Our target is a calcineurin-like phosphoesterase domain-containing protein from Desulfonauticus. The site we are looking at is made mostly of loops, with exposed hydrophobic side chains beside a polar, histidine-rich patch.

Here is the target sequence: MGSKLWIGFGDIHEDFEQVFNLPNLKESSGILISGDITNKGNKEKVYNFFQKLKENNPKIFAQIGNMDSFEIEEVLDDLGINTHLRVIELDSGIFLAGVGYSTFTPFNTPSEVSEDAMAKWLKQLKLEAKNKKHLIFMSHTPPLDTKCDVVLGGSHVGSKSVREFIEEVQPDICLTGHIHESKAIDEIGKTLIVNPGPVGDGGYVKIFFRDGRLELELH

And here is our starting minibinder, 88 residues long: LEEELRELLEEVEDEVDPDDDDQRDVFEEIRDDILDALERFEDDADANVDLFLALAYQILVRFLSRFFGDDADEVIDELRRLIEDYAQ

Computed backbone of the complex, before any changes:
Amino acid sequence: MGSKLWIGFGDIHEDFEQVFNLPNLKESSGILISGDITNKGNKEKVYNFFQKLKENNPKIFAQIGNMDSFEIEEVLDDLGINTHLRVIELDSGIFLAGVGYSTFTPFNTPSEVSEDAMAKWLKQLKLEAKNKKHLIFMSHTPPLDTKCDVVLGGSHVGSKSVREFIEEVQPDICLTGHIHESKAIDEIGKTLIVNPGPVGDGGYVKIFFRDGRLELELH
Amino acid sequence: LEEELRELLEEVEDEVDPDDDDQRDVFEEIRDDILDALERFEDDADANVDLFLALAYQILVRFLSRFFGDDADEVIDELRRLIEDYAQ
């Protein structure tokens, strides 16, 4: 059984050129984008970005973050790459489950939902995700109470619903983002939680399937 | 809260070149967004102040990184200190 590699990142915020500085895009088995592709940007910028990215690797899996408008999600759907509320087979027996958007913020950004709506989404996603042996969970909003949702001063700002999904489903890896200052790896049970920080700062993750296990390296 | 936010904005504004239209226009948009969010935050009894400050901070850091790169490190350190002082 050969090894496989995925390149994960997010919080692009229109720093599109930094994405093309990442290593191993072309030779990877796929590219995982956790959210916040734009800063309330437009469809044309996003379409151009993904056309160029597909030249590197056609296996792209993406979702919107809170800063991305609904029209950006339409672009992801048109390109057939949207992961939001889907369970996708990345390779034989290896799956990705995704949730985009974020929970509410004081900034009233384009793509936010209440914690209750997030919980309803995740309840539905859990029914399909819970039976997958090798699972990557991609959530723009980090789970509550990890190193991946801590802000200056020590408070935790993640989602309780996202945490509960991880506790119940126990994916192998949770790739998250949203909180730029929380570049870290943490654990919830067997699940490795990783927030690479914004790609503009050079943050990304390598996800490997080796010896029957999903593993990661934070860069 | 408003006083601490005004200090953050002043630290960043001191770096803005008023003769650079792009820097000035982008900063003014960011400032307006942050001040609008402050208004909504102060009207909401359940608003999370730590999340507000974290998002304001990361917006300002992205602006500074875009226009100044590594030259912004001292200003970013000062923003961090201001937030840490408020949290105490």

Binder helices 2 and 3 gather around the target's F107, helix 3 also reaches target H178 and H180, and helix 4 rests on target L152. Everything you will hear about structures and outcomes is computed, with nothing measured at the bench. In each round, a script makes a few swaps in the best binder so far, which we call the parent sequence.

We begin with D50N, Q58E and I83M. On the target, D50 hydrogen-bonds to S155, Q58 to the backbones of H178 and H180, and I83 touches L152. Predicted affinity decreases sharply, and the binder has no reliable placement. One possible reason is that glutamate cannot donate hydrogen bonds as glutamine does.

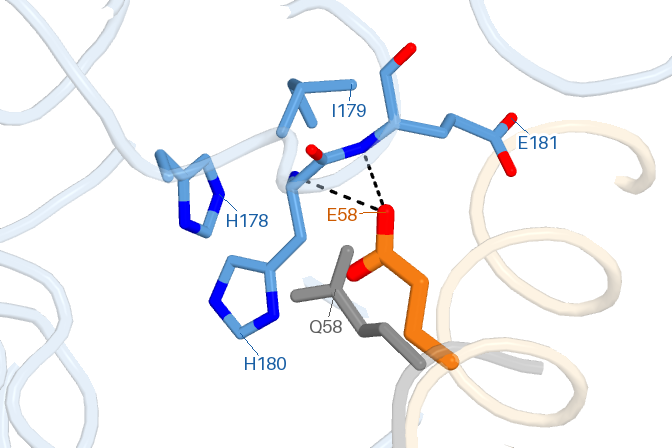
Q58E beside target H178 and H180, with the old side chain gray, the new one orange and target residues blue. In every panel, a dashed line is a polar contact in that particular model; the discussion ignores those that don't recur across predictions.

Round two tries I34Y, D50F and A56W. The binder's I34 leans on target F107, A56 grazes that ring, and D50 bonds to target S155. The result is a large decrease in predicted affinity, with no dependable pose. Three new aromatics may simply be too bulky.

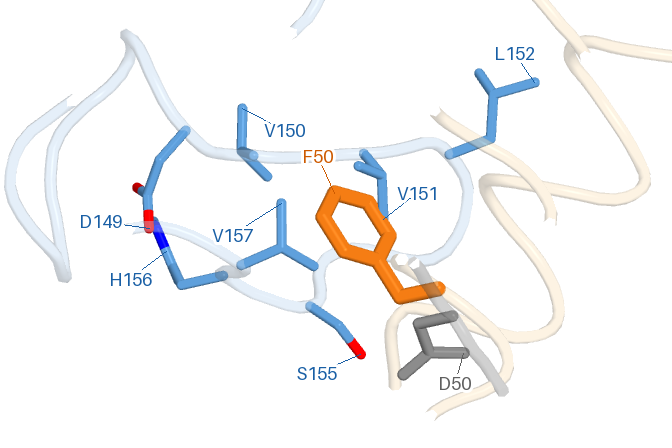
D50F laid onto the parent's pose, near target V151, S155 and V157.

Next come I34R, D50F and I83V, at positions touching target F107, S155 and L152 respectively. Predicted affinity falls steeply. The docking is uncertain, but arginine plausibly makes a poor substitute in a hydrophobic contact.

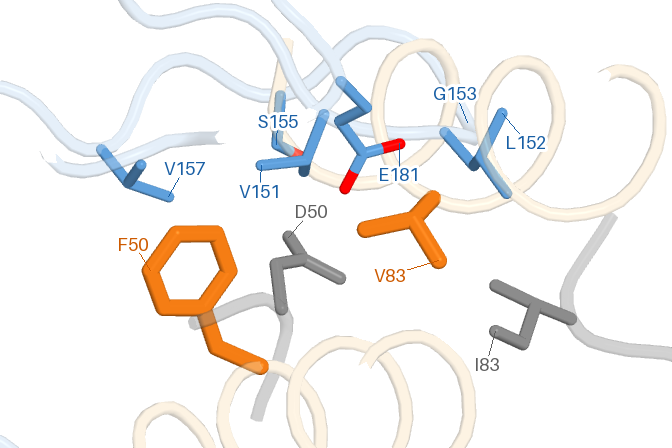
D50F and I83V laid onto the parent's pose, near target L152 and S155.

Round four pairs I34V, beside target F107, with Q58E, at the glutamine that bonds to target H178 and H180. Predicted affinity decreases greatly, and no convincing pose emerges. Q58E is now a repeat suspect, though we have not seen it alone.

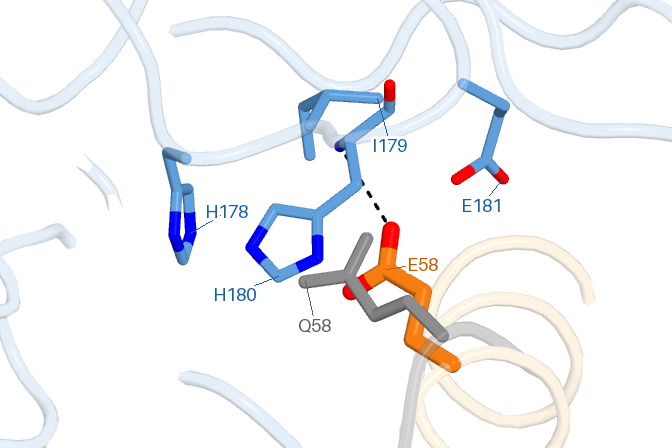
Q58E with target residues H178 through E181.

Now consider D33E, L55V and Q58N. D33 skims target K40 and F107, L55 lies against target T105 and F107, and Q58 holds the target backbone. We get a large drop in predicted affinity. E33 forms a salt bridge with target K40, but V55 loses T105, and N58 trades its backbone bonds for one to target E181. The two shorter side chains probably lack the reach.

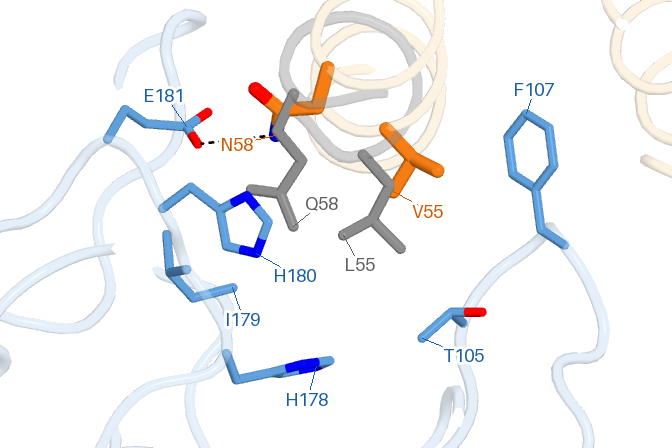
Q58N and L55V near target T105, F107, H180 and E181.

Round six puts A54Y and I59P into helix 3, where the old residues touch target V151 and F107 respectively. Predicted affinity plunges, leaving no trustworthy pose. Proline lacks the backbone hydrogen a helix needs, so it may disrupt our main contact helix.

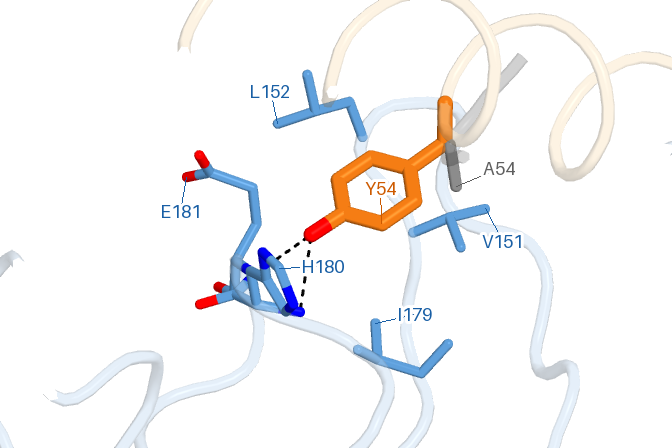
A54Y near target V151, L152 and E181.

Then we have R40Q and A54E. R40 bonds to the target backbone at P106 and F107 and touches N108, while A54 meets target V151. Here predicted affinity decreases. Q40 bonds only to target N108, while E54 keeps V151, touches target E181 and bonds to target L152's backbone. Putting two acids together may be costly, and binder R62 also loses its salt bridge to target D15.

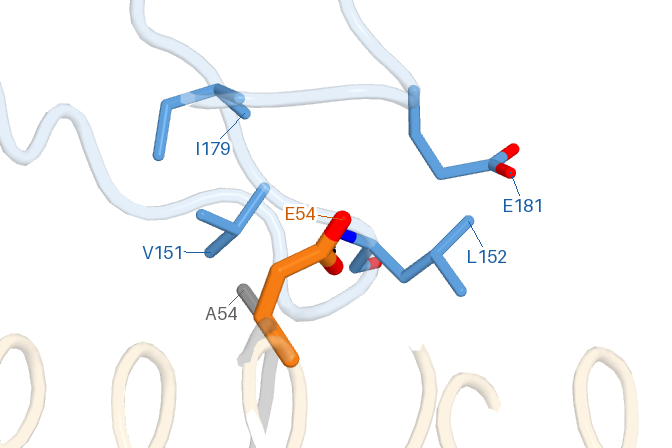
A54E among target V151, L152, I179 and E181.

Round eight makes E11L, I30V and A47Y, all at positions without lasting target contact. The modelled affinity goes down. Y47 now lies against target T105 and P106, while the bridge from binder R62 to target D15 disappears. The contacts do not tell us which swap is responsible.

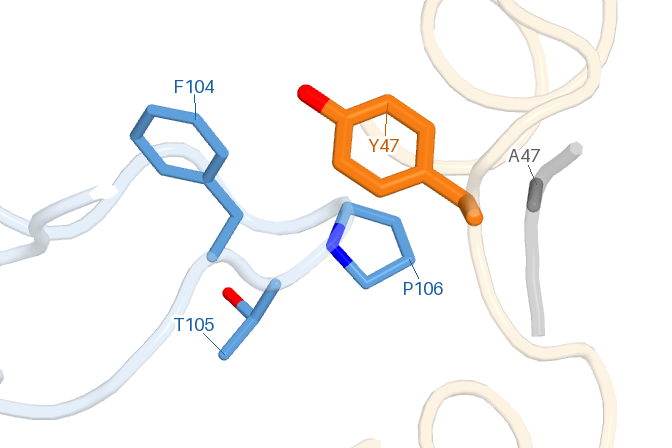
A47Y beside target F104, T105 and P106.

What about A37N, D50G and F52I? A37 touches target F107, D50 bonds to target S155, and F52 covers target P106 and F107. Predicted affinity decreases heavily, with the binder's position unresolved. Glycine may loosen helix 3, and the other swaps may spoil the hydrophobic seat for F107.

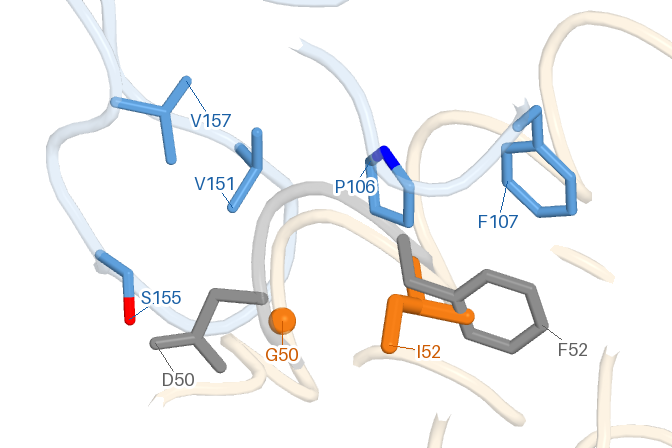
F52I and D50G near target P106, F107 and S155.

Round ten, still working from the starting design, makes A54T and I59F, at the contacts with target V151 and F107. Predicted affinity increases, and both swaps enter the parent sequence. T54 keeps V151 and adds a hydrogen bond to target L152's backbone, while F59 spans target F107 and M67. Binder R80 also gains a salt bridge to target E181. Each swap seems to extend an existing contact, though we cannot divide the credit.

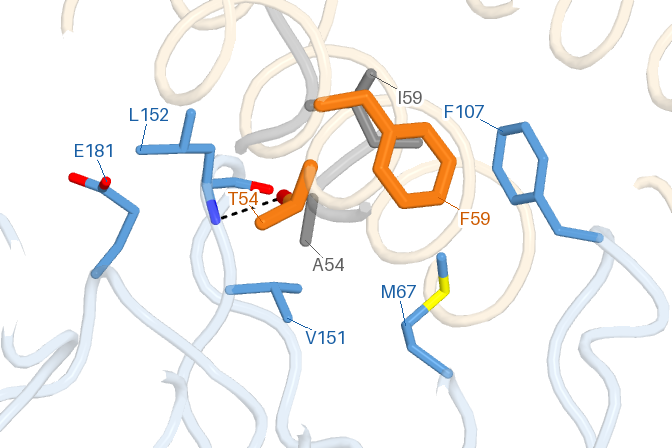
A54T and I59F with target M67, F107, V151 and L152.

On that new parent we try R40N, L55K and A56G. R40 bonds to target F107's backbone, L55 rests on target T105 and F107, and A56 brushes F107. There is a steep decrease in predicted affinity. N40 loses touch, and K55 bonds to target H178's backbone while binder Q58 loses both its backbone bonds. The lysine may be competing with the glutamine, besides bringing charge into a hydrophobic patch.

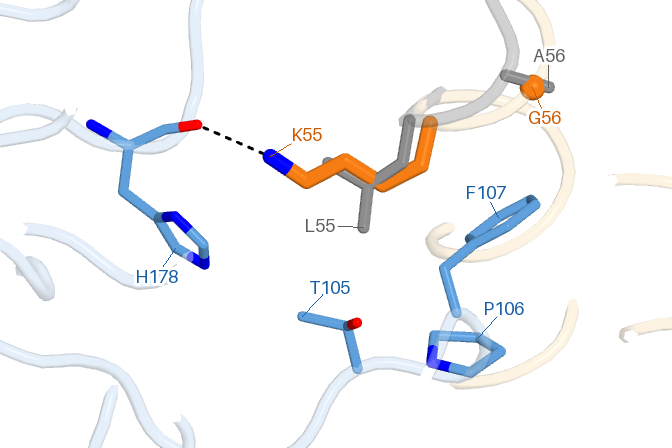
L55K and A56G near target T105, F107 and H178.

Round twelve combines F41H and R62Q. F41, in a binder loop, touches target P106. R62 lies against target H13, H180 and P198 and forms salt bridges with D15 and D201. Predicted affinity declines. H41 adds a bond to P106's backbone, and Q62 bonds to target H13 and N39, but these neutral contacts apparently cannot replace two charge pairs.

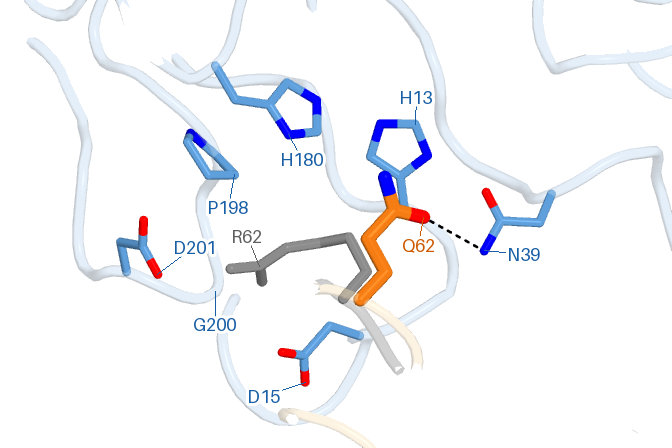
R62Q among target H13, D15, N39 and D201.

Next are R40L and T54N, replacing residues that bond to the target backbone at F107 and L152 respectively. This pair decreases predicted affinity. N54 keeps its bond, whereas L40 makes no stable contact, so losing the arginine may be the greater cost.

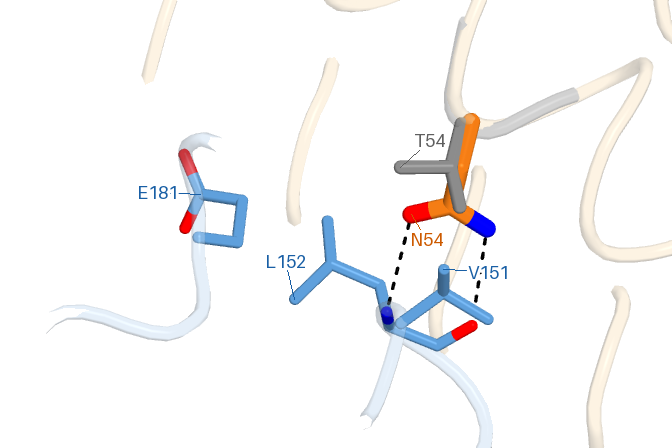
T54N beside target V151, L152 and E181.

Round fourteen brings D50A, L51Y and A87L. D50 touches target G153 and bonds to S155, L51 sits on target T105, P106 and V157, and A87 just reaches G153. We see an increase in predicted affinity, and all three swaps join the parent sequence. Y51 keeps the leucine's contacts and hydrogen-bonds to target H178, while L87 settles against target L152. Together they plausibly outweigh the S155 bond that A50 gives up.

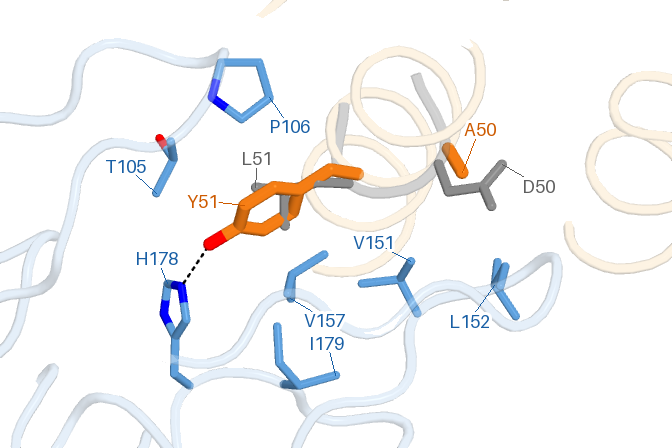
L51Y and D50A near target T105, P106, V157 and H178.

From there we make F41T, T54M and R80N. F41 touches target P106, T54 meets target V151 and bonds to L152, and R80 pairs with target E181. Predicted affinity drops sharply. T41 hardly reaches P106, M54 touches V151, L152 and E181 without the hydrogen bond, and N80 loses contact. Giving up three interactions at once probably explains it.

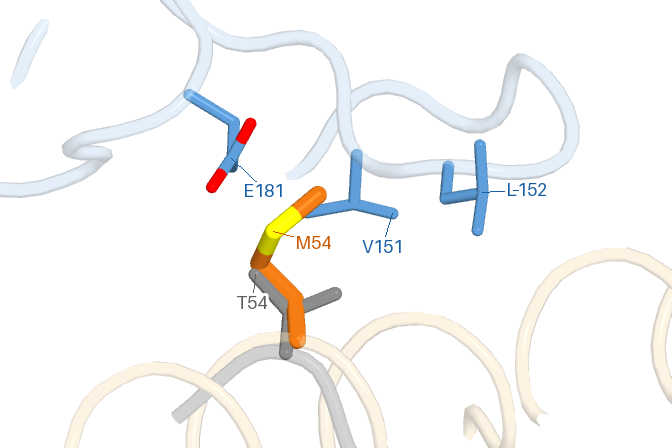
T54M with target V151, L152 and E181.

Round sixteen tests A56F, R80A and E84M. In the parent, A56 touches target F107, R80 bridges to target E181, and E84 grazes target L152. Predicted affinity decreases. M84 gains packing against target L152 and G153, but the salt bridge is gone. F56 still meets F107 and may crowd its neighbours, since binder I34, F41 and L55 each lose a contact with that loop.

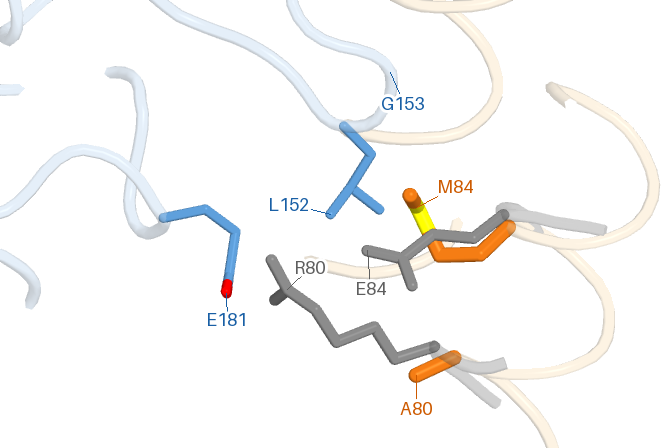
E84M and R80A near target L152, G153 and E181.

Now take T54Y, R62K and R66K. T54 bonds to target L152, R62 bridges target D15 and D201, and R66 only brushes D15. The decrease in predicted affinity is large. Y54 bonds to target H180's backbone instead, K62 keeps only D15, and K66 has no steady partner. Lysine probably cannot match arginine's broad, flat tip, and the tyrosine may disturb binder Q58, which loses its bond to target H178.

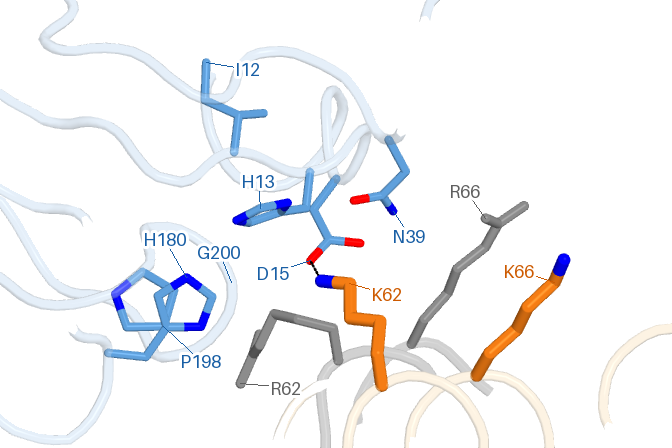
R62K and R66K near target H13, D15, H180 and P198.

So our best design comes from round fourteen, carrying D50A, L51Y, A54T, I59F and A87L, and its interface is predicted with confidence.

Here is its sequence: LEEELRELLEEVEDEVDPDDDDQRDVFEEIRDDILDALERFEDDADANVAYFLTLAYQFLVRFLSRFFGDDADEVIDELRRLIEDYLQ

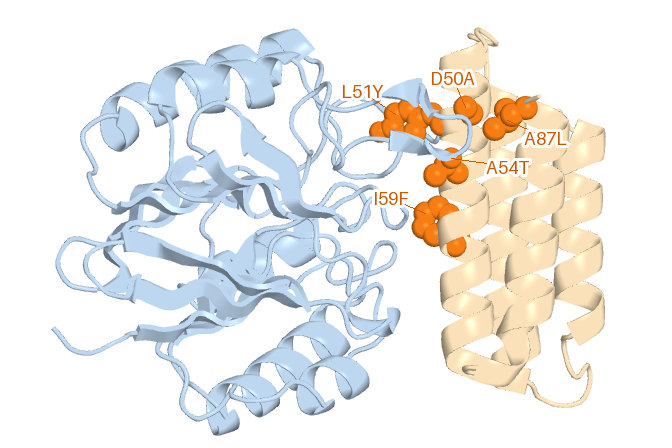
The whole final complex, with the target pale blue, the binder pale orange and side chains changed from the start as orange spheres.

What does this target want? Our swaps always come in groups, so the lessons for single positions are inferences. The predictions favor a hydrophobic cradle for target P106 and F107, built from binder I34, A37, F41, F52, L55 and a small A56, with an aromatic at 59 extending to target M67. They favor a second cluster, binder Y57, I83 and L87, around target L152.

They also favor side chains that pack and hydrogen-bond at once, with tyrosine at binder position 51 and a compact threonine at 54. The preferred polar anchors are glutamine at 58 for the target backbone, arginine at 62 for target D15 and D201, and arginine at 80 for target E181. Every variant that replaces binder R40 fares worse too. And they argue against proline or glycine in helix 3, charge in the hydrophobic cradle, bulk at 54 or 56, and even conservative swaps at 58 and 62.